The target is a DnaB-like helicase N-terminal domain-containing protein from Liberibacter.

Target sequence: MKKIEKDFFIEFEQEILGYMLFGGDLKQISIFLKEKHFIDPIHQEMFKAILLAHDRFGKINPLIVKRIMSSDVVDSFESKTNISLSTYLANLLANTSSISTHGVNSARRVIN

Starting binder sequence: SLEKEAELLRRLREIFMPPKDEFSPEEYEEMLEIAERFIEIRIRKPGKNNEELRKLYESTLKEFKRYFSSSQ

The predicted pose of the binder on its target:
């Protein structure tokens, strides 16, 4: 019931992050999507890190994103899930549906 | 479609095959690990497997392994 609804939102969050990692239109997404809209703490941190990687380094690479992410948040995630952040990043990338406008539409649905 | 998947893999190459000297050798090894896991997951997705896609994925994986093989 509530677990099923929560899993649905998490899947949308994962799709958005995958889109962002592949260098999707970050300007369009950031107009209406903010860190606080993500339910999962690791997703909140990753969202911030992707934007910072783009703004500061001009590129979005999983290792640059990983460098930026807070070690406390990452350690908590890895301890809780028993999944390394690198494996999780690979899953986000591998589950991306498209690098076109799909991620923007998913992001709009998360807000409402 | 095959065209959309080829575009995705081209973008993946841009992400994981940056100019040399940008990352440490250990970081390049981690990038290869992530890329290999990406391909393993992608090949196994139901509804997307066909012979042409499998060949595309295998070719991409060979390219990553060649790029990241020790070449000091």
């Amino acid at each position: 019931m509530k677990k099923i609804e929560k899993d649905f939102f998490i899947e949308f969050e994962q799709e958005i992050l995958g889109y962002m990692l592949f260098g999707g239109d970050l300007k369009q997404i950031s107009i209406f999507l903010k860190e606080k809209h993500f339910i999962d703490p690791i997703h909140q941190e990753m969202f911030k890190a992707i934007l910072l990687a783009h703004d500061r380094f001009g590129k979005i690479n999983p290792l640059i994103v990983k460098r930026i992410m807070s070690s406390d948040v990452v350690d908590s995630f890895e301890s809780k899930t028993n999944i390394s952040l690198s494996t999780y990043l690979a899953n986000l990338l591998a589950n991306t549906s498209s690098i076109s406008t799909h991620g923007v539409n998913s992001a709009r649905r998360v807000i409402n | 479609s095959l065209e959309k998947e080829a575009e995705l893999l081209r973008r993946l190459r841009e992400i994981f095959m940056p100019p040399k000297d940008e990352f440490s050798p250990e970081e390049y090894e981690e990038m290869l690990e992530i890329a290999e896991r990406f391909i393993e997951i992608r090949i196994r997705k139901p509804g997307k497997n066909n012979e042409e896609l499998r060949k595309l994925y295998e070719s991409t994986l060979k390219e990553f392994k060649r790029y990241f093989s020790s070449s000091q």

All structures here are computed models, so every effect on binding is a prediction and not a measurement.

What happens when the binder takes L8E, I34V and F38W together? Predicted binding is reduced, and the variant cannot be placed on the target with confidence. In the starting binder, Leu8 of helix 1 lies against target Phe22 and Ile99. In helix 2, Ile34 meets target Ser86 and Ala90, and Phe38 meets target Phe22, Leu93 and Ala94. A charge or a bulkier ring may fit this largely nonpolar surface poorly, but no single substitution can be blamed.

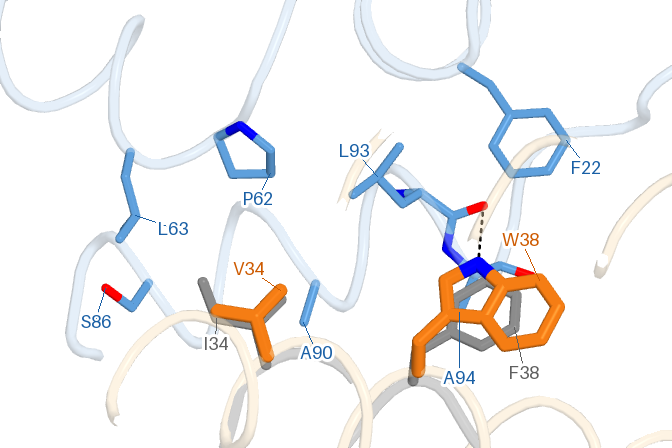
F38W and I34V near target Phe22, Ser86, Ala90 and Leu93, with old side chains in gray, new ones in orange and target residues in blue. Here and below, any dashes link polar atoms that lie close in one sampled model; the text goes by what most predictions agree on, which may be fewer bonds.

How does I34M fare on its own? Predicted affinity is higher. Methionine keeps the contacts with target Ser86 and Ala90 and also reaches Pro62 and Leu89. Its longer, unbranched side chain probably fills the space between these target helices better than isoleucine does. This variant becomes the parent sequence, on which further substitutions are made.

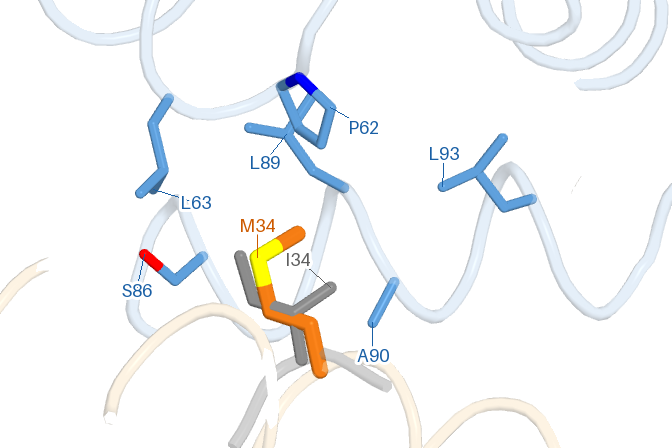
I34M among target Pro62, Ser86, Leu89 and Ala90.

What comes of combining I15M, M31N and M34I? Predicted binding is greatly reduced, with no reliable model of the complex. In the parent sequence, Ile15 of helix 1 rests against target Phe22 and Pro62, and Met31 of helix 2 covers target Leu63. The variant reshapes the first side chain, makes the second polar and gives up the reach of Met34. Any of these could contribute, and none is kept.

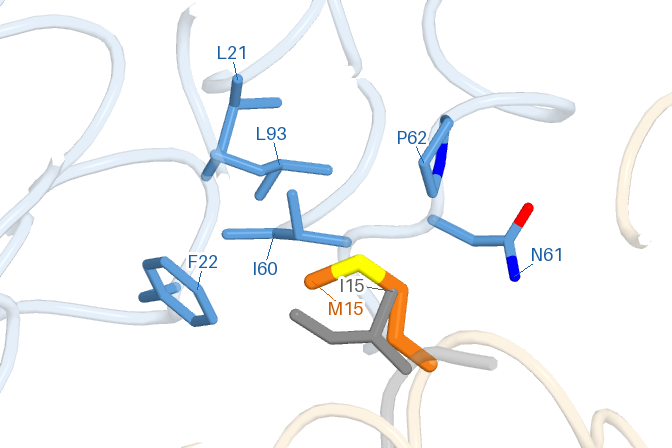
I15M beside target Phe22, Asn61 and Pro62.

What does P18N do in the loop after helix 1? It improves predicted binding. Pro18 has no consistent contact with the target, and Asn18 only grazes target Lys59, which hardly explains the gain. Removing the proline ring may let the loop settle more comfortably. Asn18 joins the parent sequence.

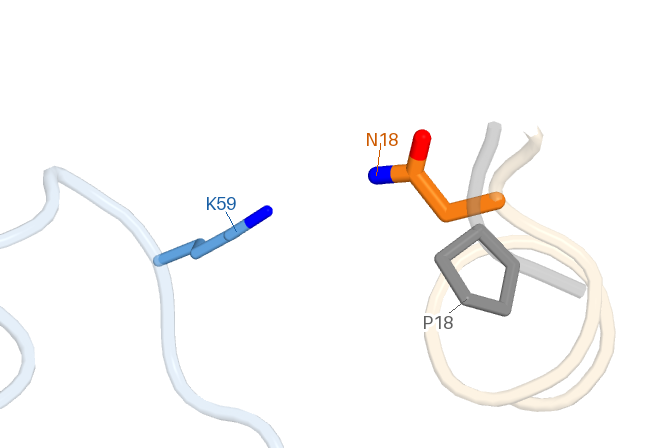
P18N near target Lys59.

And R37A, in helix 2? Predicted affinity is lower. Binder Arg37 lies along target Ala90 and hydrogen-bonds to Asn91, whereas alanine just brushes Ala90. The position seems to benefit from a side chain long enough to cover the target helix and offer a hydrogen bond at its tip, so arginine stays.

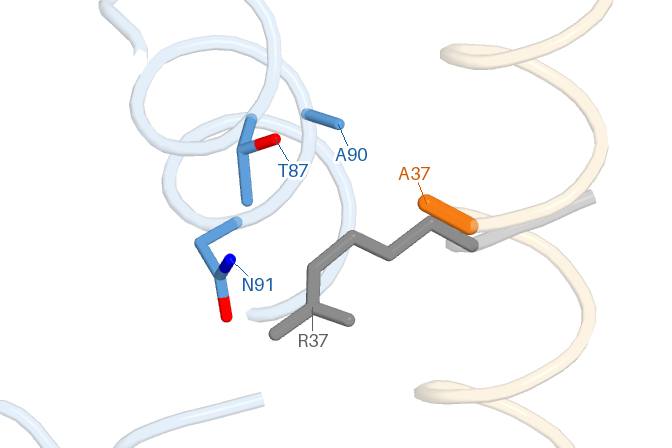
R37A opposite target Thr87, Ala90 and Asn91.

How does the binder respond to I15V? Predicted binding is reduced. Valine still touches target Phe22 and Pro62, and the backbone hydrogen bond to Asn61 survives, so the contacts do not account for the drop. Being a carbon shorter, valine may fill the same space less snugly. The parent sequence retains Ile15.

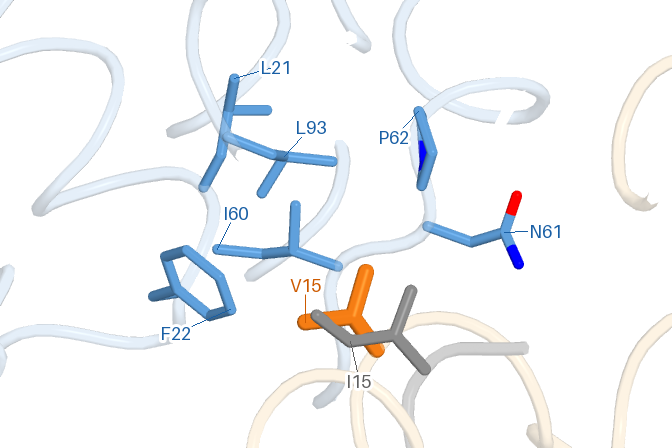
I15V next to target Phe22, Asn61 and Pro62.

What is the effect of L12I, E30R and R37Q together? Predicted affinity is much lower, and the binder's position becomes uncertain. In the parent sequence, Leu12 of helix 1 touches target Phe22, Glu30 of helix 2 forms a salt bridge with target Lys66, and Arg37 bonds to target Asn91. Arginine at position 30 would bring a positive charge toward that lysine. Repulsion is a plausible cause, though the other substitutions may share in the loss, and all are dropped.

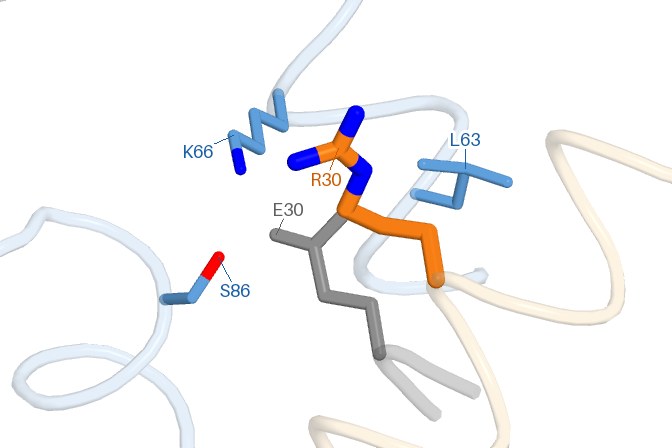
E30R with target Leu63, Lys66 and Ser86.

Where do D21E, E22Q and I41Q leave the design? Predicted binding is reduced, so the parent sequence stands. In the binder's loop, Glu21 lacks the salt bridge that Asp21 makes with target Lys59, while position 22 remains at the fringe of target Arg67. In helix 2, Gln41 keeps the contact of Ile41 with target Ala94 but loses Asn91. Binder Asn18 gains a hydrogen bond to Lys59, but binder Arg37 loses its bond to Asn91 and binder Phe23 parts from target Asn61. With changes so scattered, the cause is unresolved.

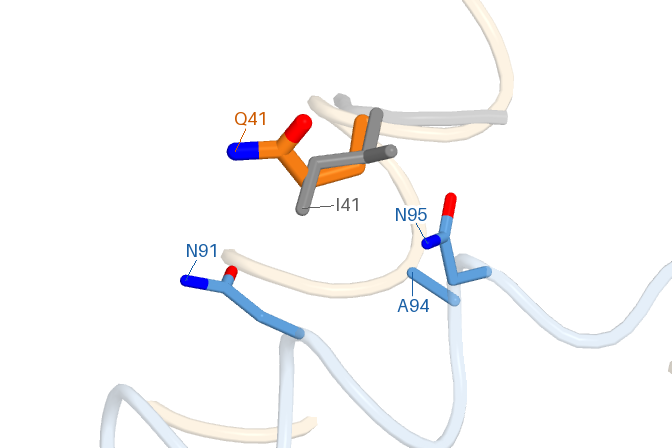
I41Q facing target Asn91, Ala94 and Asn95.

What about R11M, L12I and R42S? Together they lower predicted affinity and are set aside. In helix 1, Met11 and Ile12 preserve the packing around target Phe22, although the hydrogen bond from Arg11 to its backbone goes. In helix 2, Ser42 cannot reproduce the bonds from Arg42 to the backbone of target Ala94 and Thr96. Binder Arg37 and Lys45 also lose their bonds to target Asn91 and Asn95. A loosening of this end of helix 2 may outweigh the added contacts around target Asn61, Leu63 and Lys66.

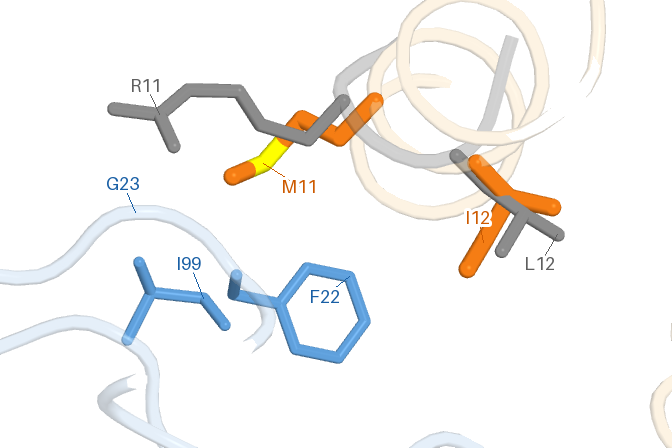
R11M and L12I near target Phe22 and Ile99.

How does R42N perform alone? Predicted binding is sharply reduced. Asparagine makes only glancing contact with target Ala94 and Ser97, and the arginine's backbone bonds disappear. Binder Lys45 switches from target Asn95 to the backbone of Ala94. Arginine can donate hydrogen bonds to the carbonyls exposed at the end of a helix, and both serine and asparagine appear too short for that job here. Arg42 stays.

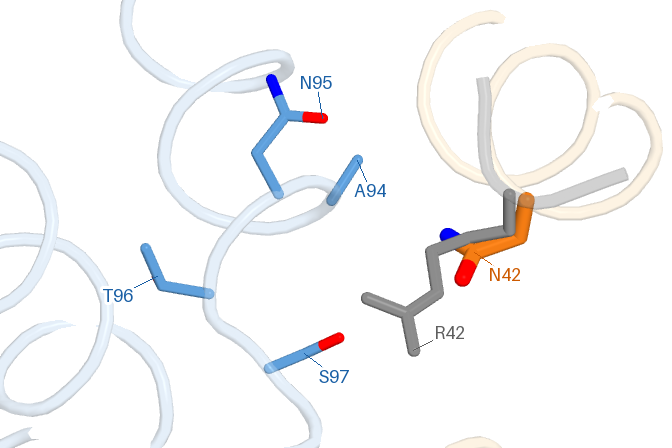
R42N by target Ala94, Asn95, Thr96 and Ser97.

What follows from E27Q in helix 2? Predicted affinity is lower. Glutamine still lies against target Leu63 but cannot form the glutamate's salt bridge with Arg67, and binder Phe23 loses touch with that arginine too. Since the two side chains are nearly the same shape, charge is the likely difference, perhaps also holding Arg67 against the ring. Glu27 is retained.

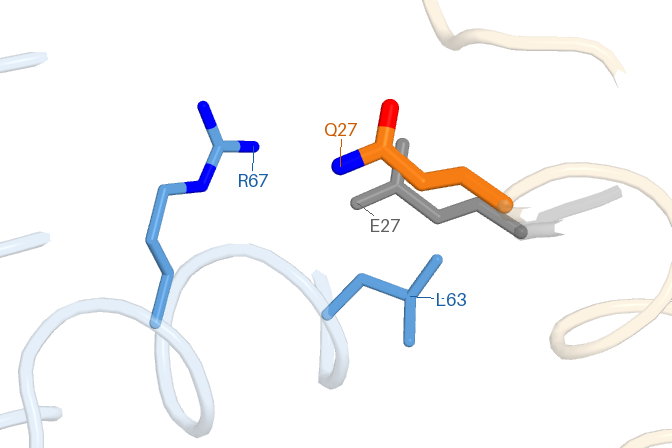
E27Q alongside target Leu63 and Arg67.

And the same exchange a turn along the helix, E30Q? Predicted binding is greatly reduced. Binder Glu30 pairs with target Lys66, hydrogen-bonds to Ser86 and touches Leu63. Gln30 keeps Leu63, but has only a neutral hydrogen bond to Lys66 and loses Ser86. This fits the result for the variant containing E30R and suggests that the site needs a negative charge, which the parent sequence keeps.

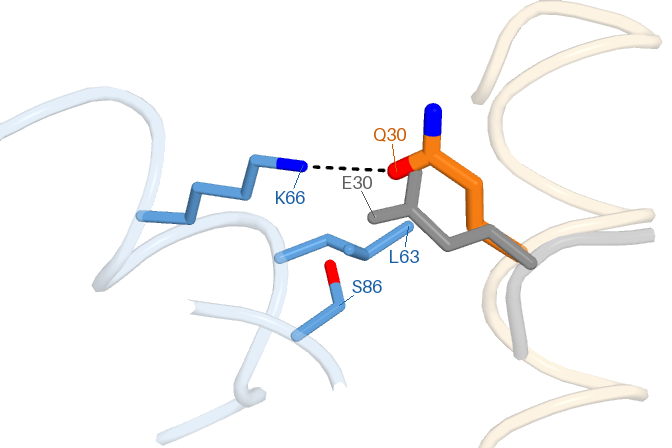
E30Q amid target Leu63, Lys66 and Ser86.

What does E22D do in the binder's loop? Predicted binding is essentially unchanged. Either acid only skims target Arg67, so shortening the side chain has little to disturb. The parent sequence continues with Glu22.

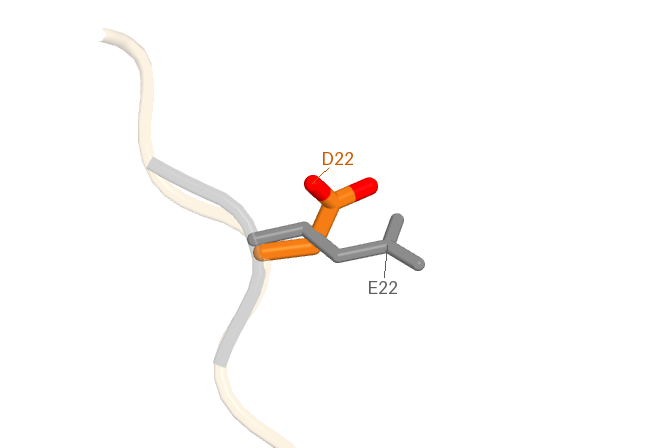
E22D, with no target residue near enough to be drawn.

How about its neighbor, with F23M? Predicted affinity is far lower, and no dependable bound arrangement emerges. In the parent sequence, Phe23 nestles among target Asn61, Leu63, Ile64 and Arg67. Methionine is also hydrophobic, so the broad, rigid ring itself is probably what anchors the loop. Phenylalanine remains.

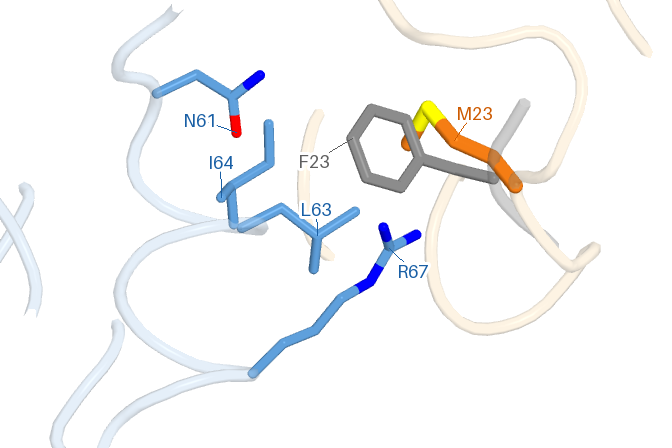
F23M surrounded by target Asn61, Leu63, Ile64 and Arg67.

What happens with D21E by itself? Predicted binding is about the same, and the substitution is not adopted. The binder trades a salt bridge with target Lys59 for contact with target Phe57. Either the two compensate or that bridge matters little. The earlier loss with D21E, E22Q and I41Q therefore more likely comes from the glutamines or from the combination.

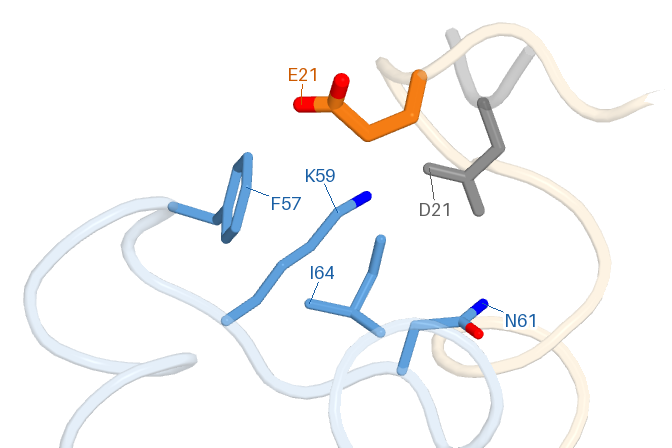
D21E near target Phe57 and Lys59.

What do R11L, K20P and F38V do as a set? Predicted binding is improved. Leu11 gives up the arginine's backbone bond but stays against target Phe22 and Ile99. Val38 leaves target Phe22 and Leu93 and sits over Ala90 and Ala94. Where Lys20 has no lasting contact, Pro20 tucks against target Phe57, Lys59, Asn61 and Ile64. Nearby, binder Asn18 gains a backbone hydrogen bond to Lys59, and binder Asp21 meets Phe57 and forms a salt bridge with Arg67. A better-seated loop is a reasonable explanation, but no substitution is tested alone. All three enter the parent sequence.

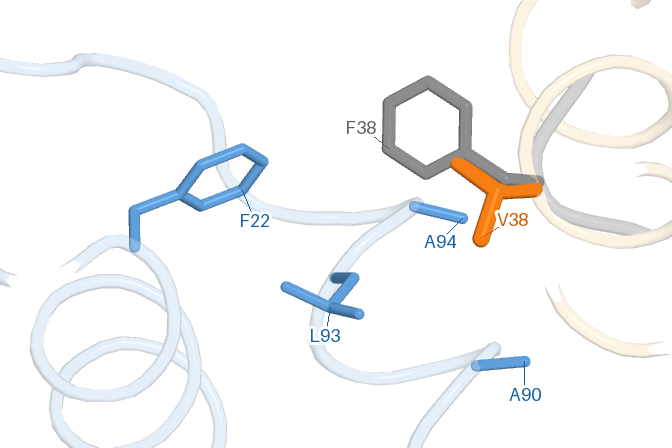
F38V with target Phe22, Ala90, Leu93 and Ala94.

What is the result of P46Y, in the loop after helix 2? Predicted affinity is effectively unchanged. Neither proline nor tyrosine engages the target steadily, and binder Ile41 loses its contact with target Asn91 at no evident cost. The parent sequence keeps Pro46.

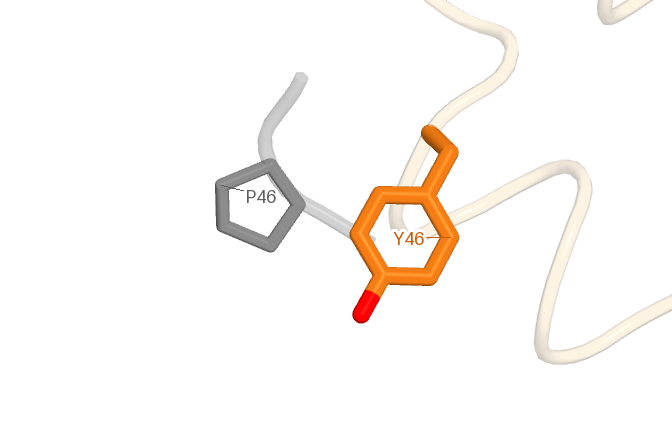
P46Y, with the old binder overlaid on the new pose and no target residue within drawing range.

How does L8F fare in helix 1? Predicted binding stays level, and Leu8 is kept. Phenylalanine holds on to target Phe22 but not Ile99. The site seems to accept a larger nonpolar side chain without rewarding it.

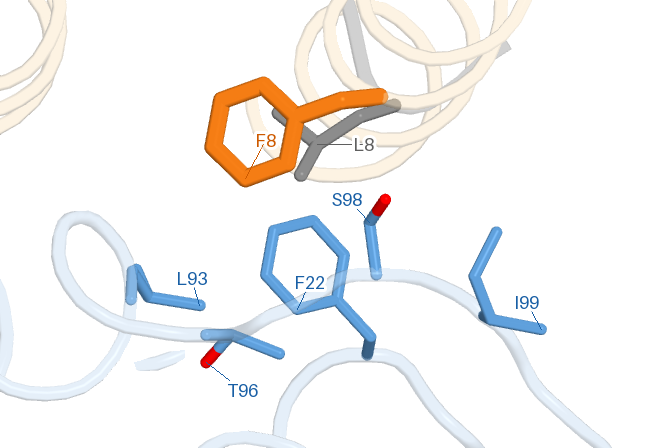
L8F near target Phe22 and Ile99.

And L8F together with E7A and K55R? Predicted binding is unchanged, so the parent sequence is left as it is. Here Phe8 touches both target Phe22 and Ile99, as leucine does. Binder positions 7, in helix 1, and 55, in helix 3, have no steady target contact before or after, which probably explains their lack of effect.

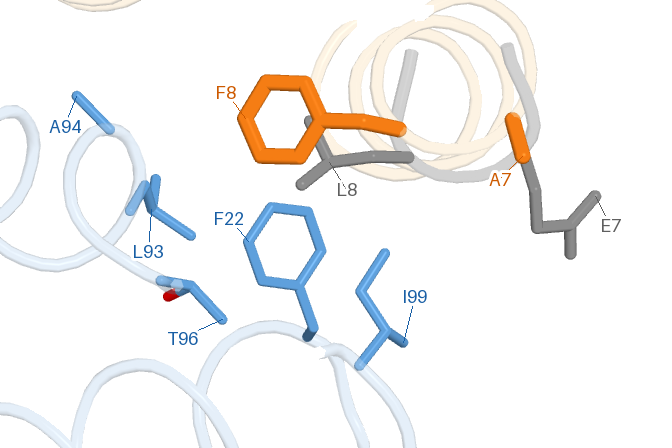
L8F and E7A, with target Phe22, Leu93 and Ile99.

Which design comes out best overall? It is the one carrying R11L, P18N, K20P, I34M and F38V. Its interface is modeled with confidence, and its predicted affinity is much higher than that of the starting binder.

Final binder sequence: SLEKEAELLRLLREIFMNPPDEFSPEEYEEMLEMAERVIEIRIRKPGKNNEELRKLYESTLKEFKRYFSSSQ

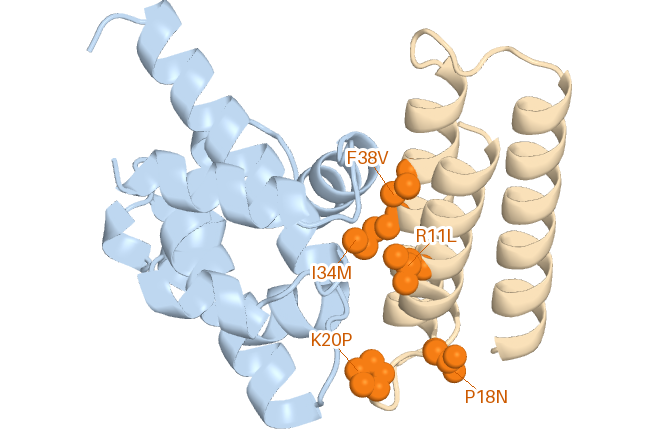
The final complex, with the target in pale blue, the binder in pale orange and side chains that differ from the start as orange spheres.

What, then, does this target want from a binder? The predictions favor a nonpolar center with well-placed charges around it. Binder Leu8, Leu11, Leu12 and Ile15 cover target Phe22, with isoleucine preferred to valine at 15. Met34 reaches toward target Pro62 and Leu89, and aromatic Phe23 sits by target Leu63, Ile64 and Arg67. The loop does better with Asn18, while Pro20, Leu11 and Val38 are supported only as a group.

At the edges, the models favor glutamates at binder positions 27 and 30, opposite target Arg67 and Lys66. They also favor long arginines at 37 and 42, reaching target Asn91 and the backbone of Ala94 and Thr96. The changes to avoid are neutralizing those acids, shortening those arginines and giving up the ring at 23, with the largest predicted losses from single substitutions at 23, 30 and 42.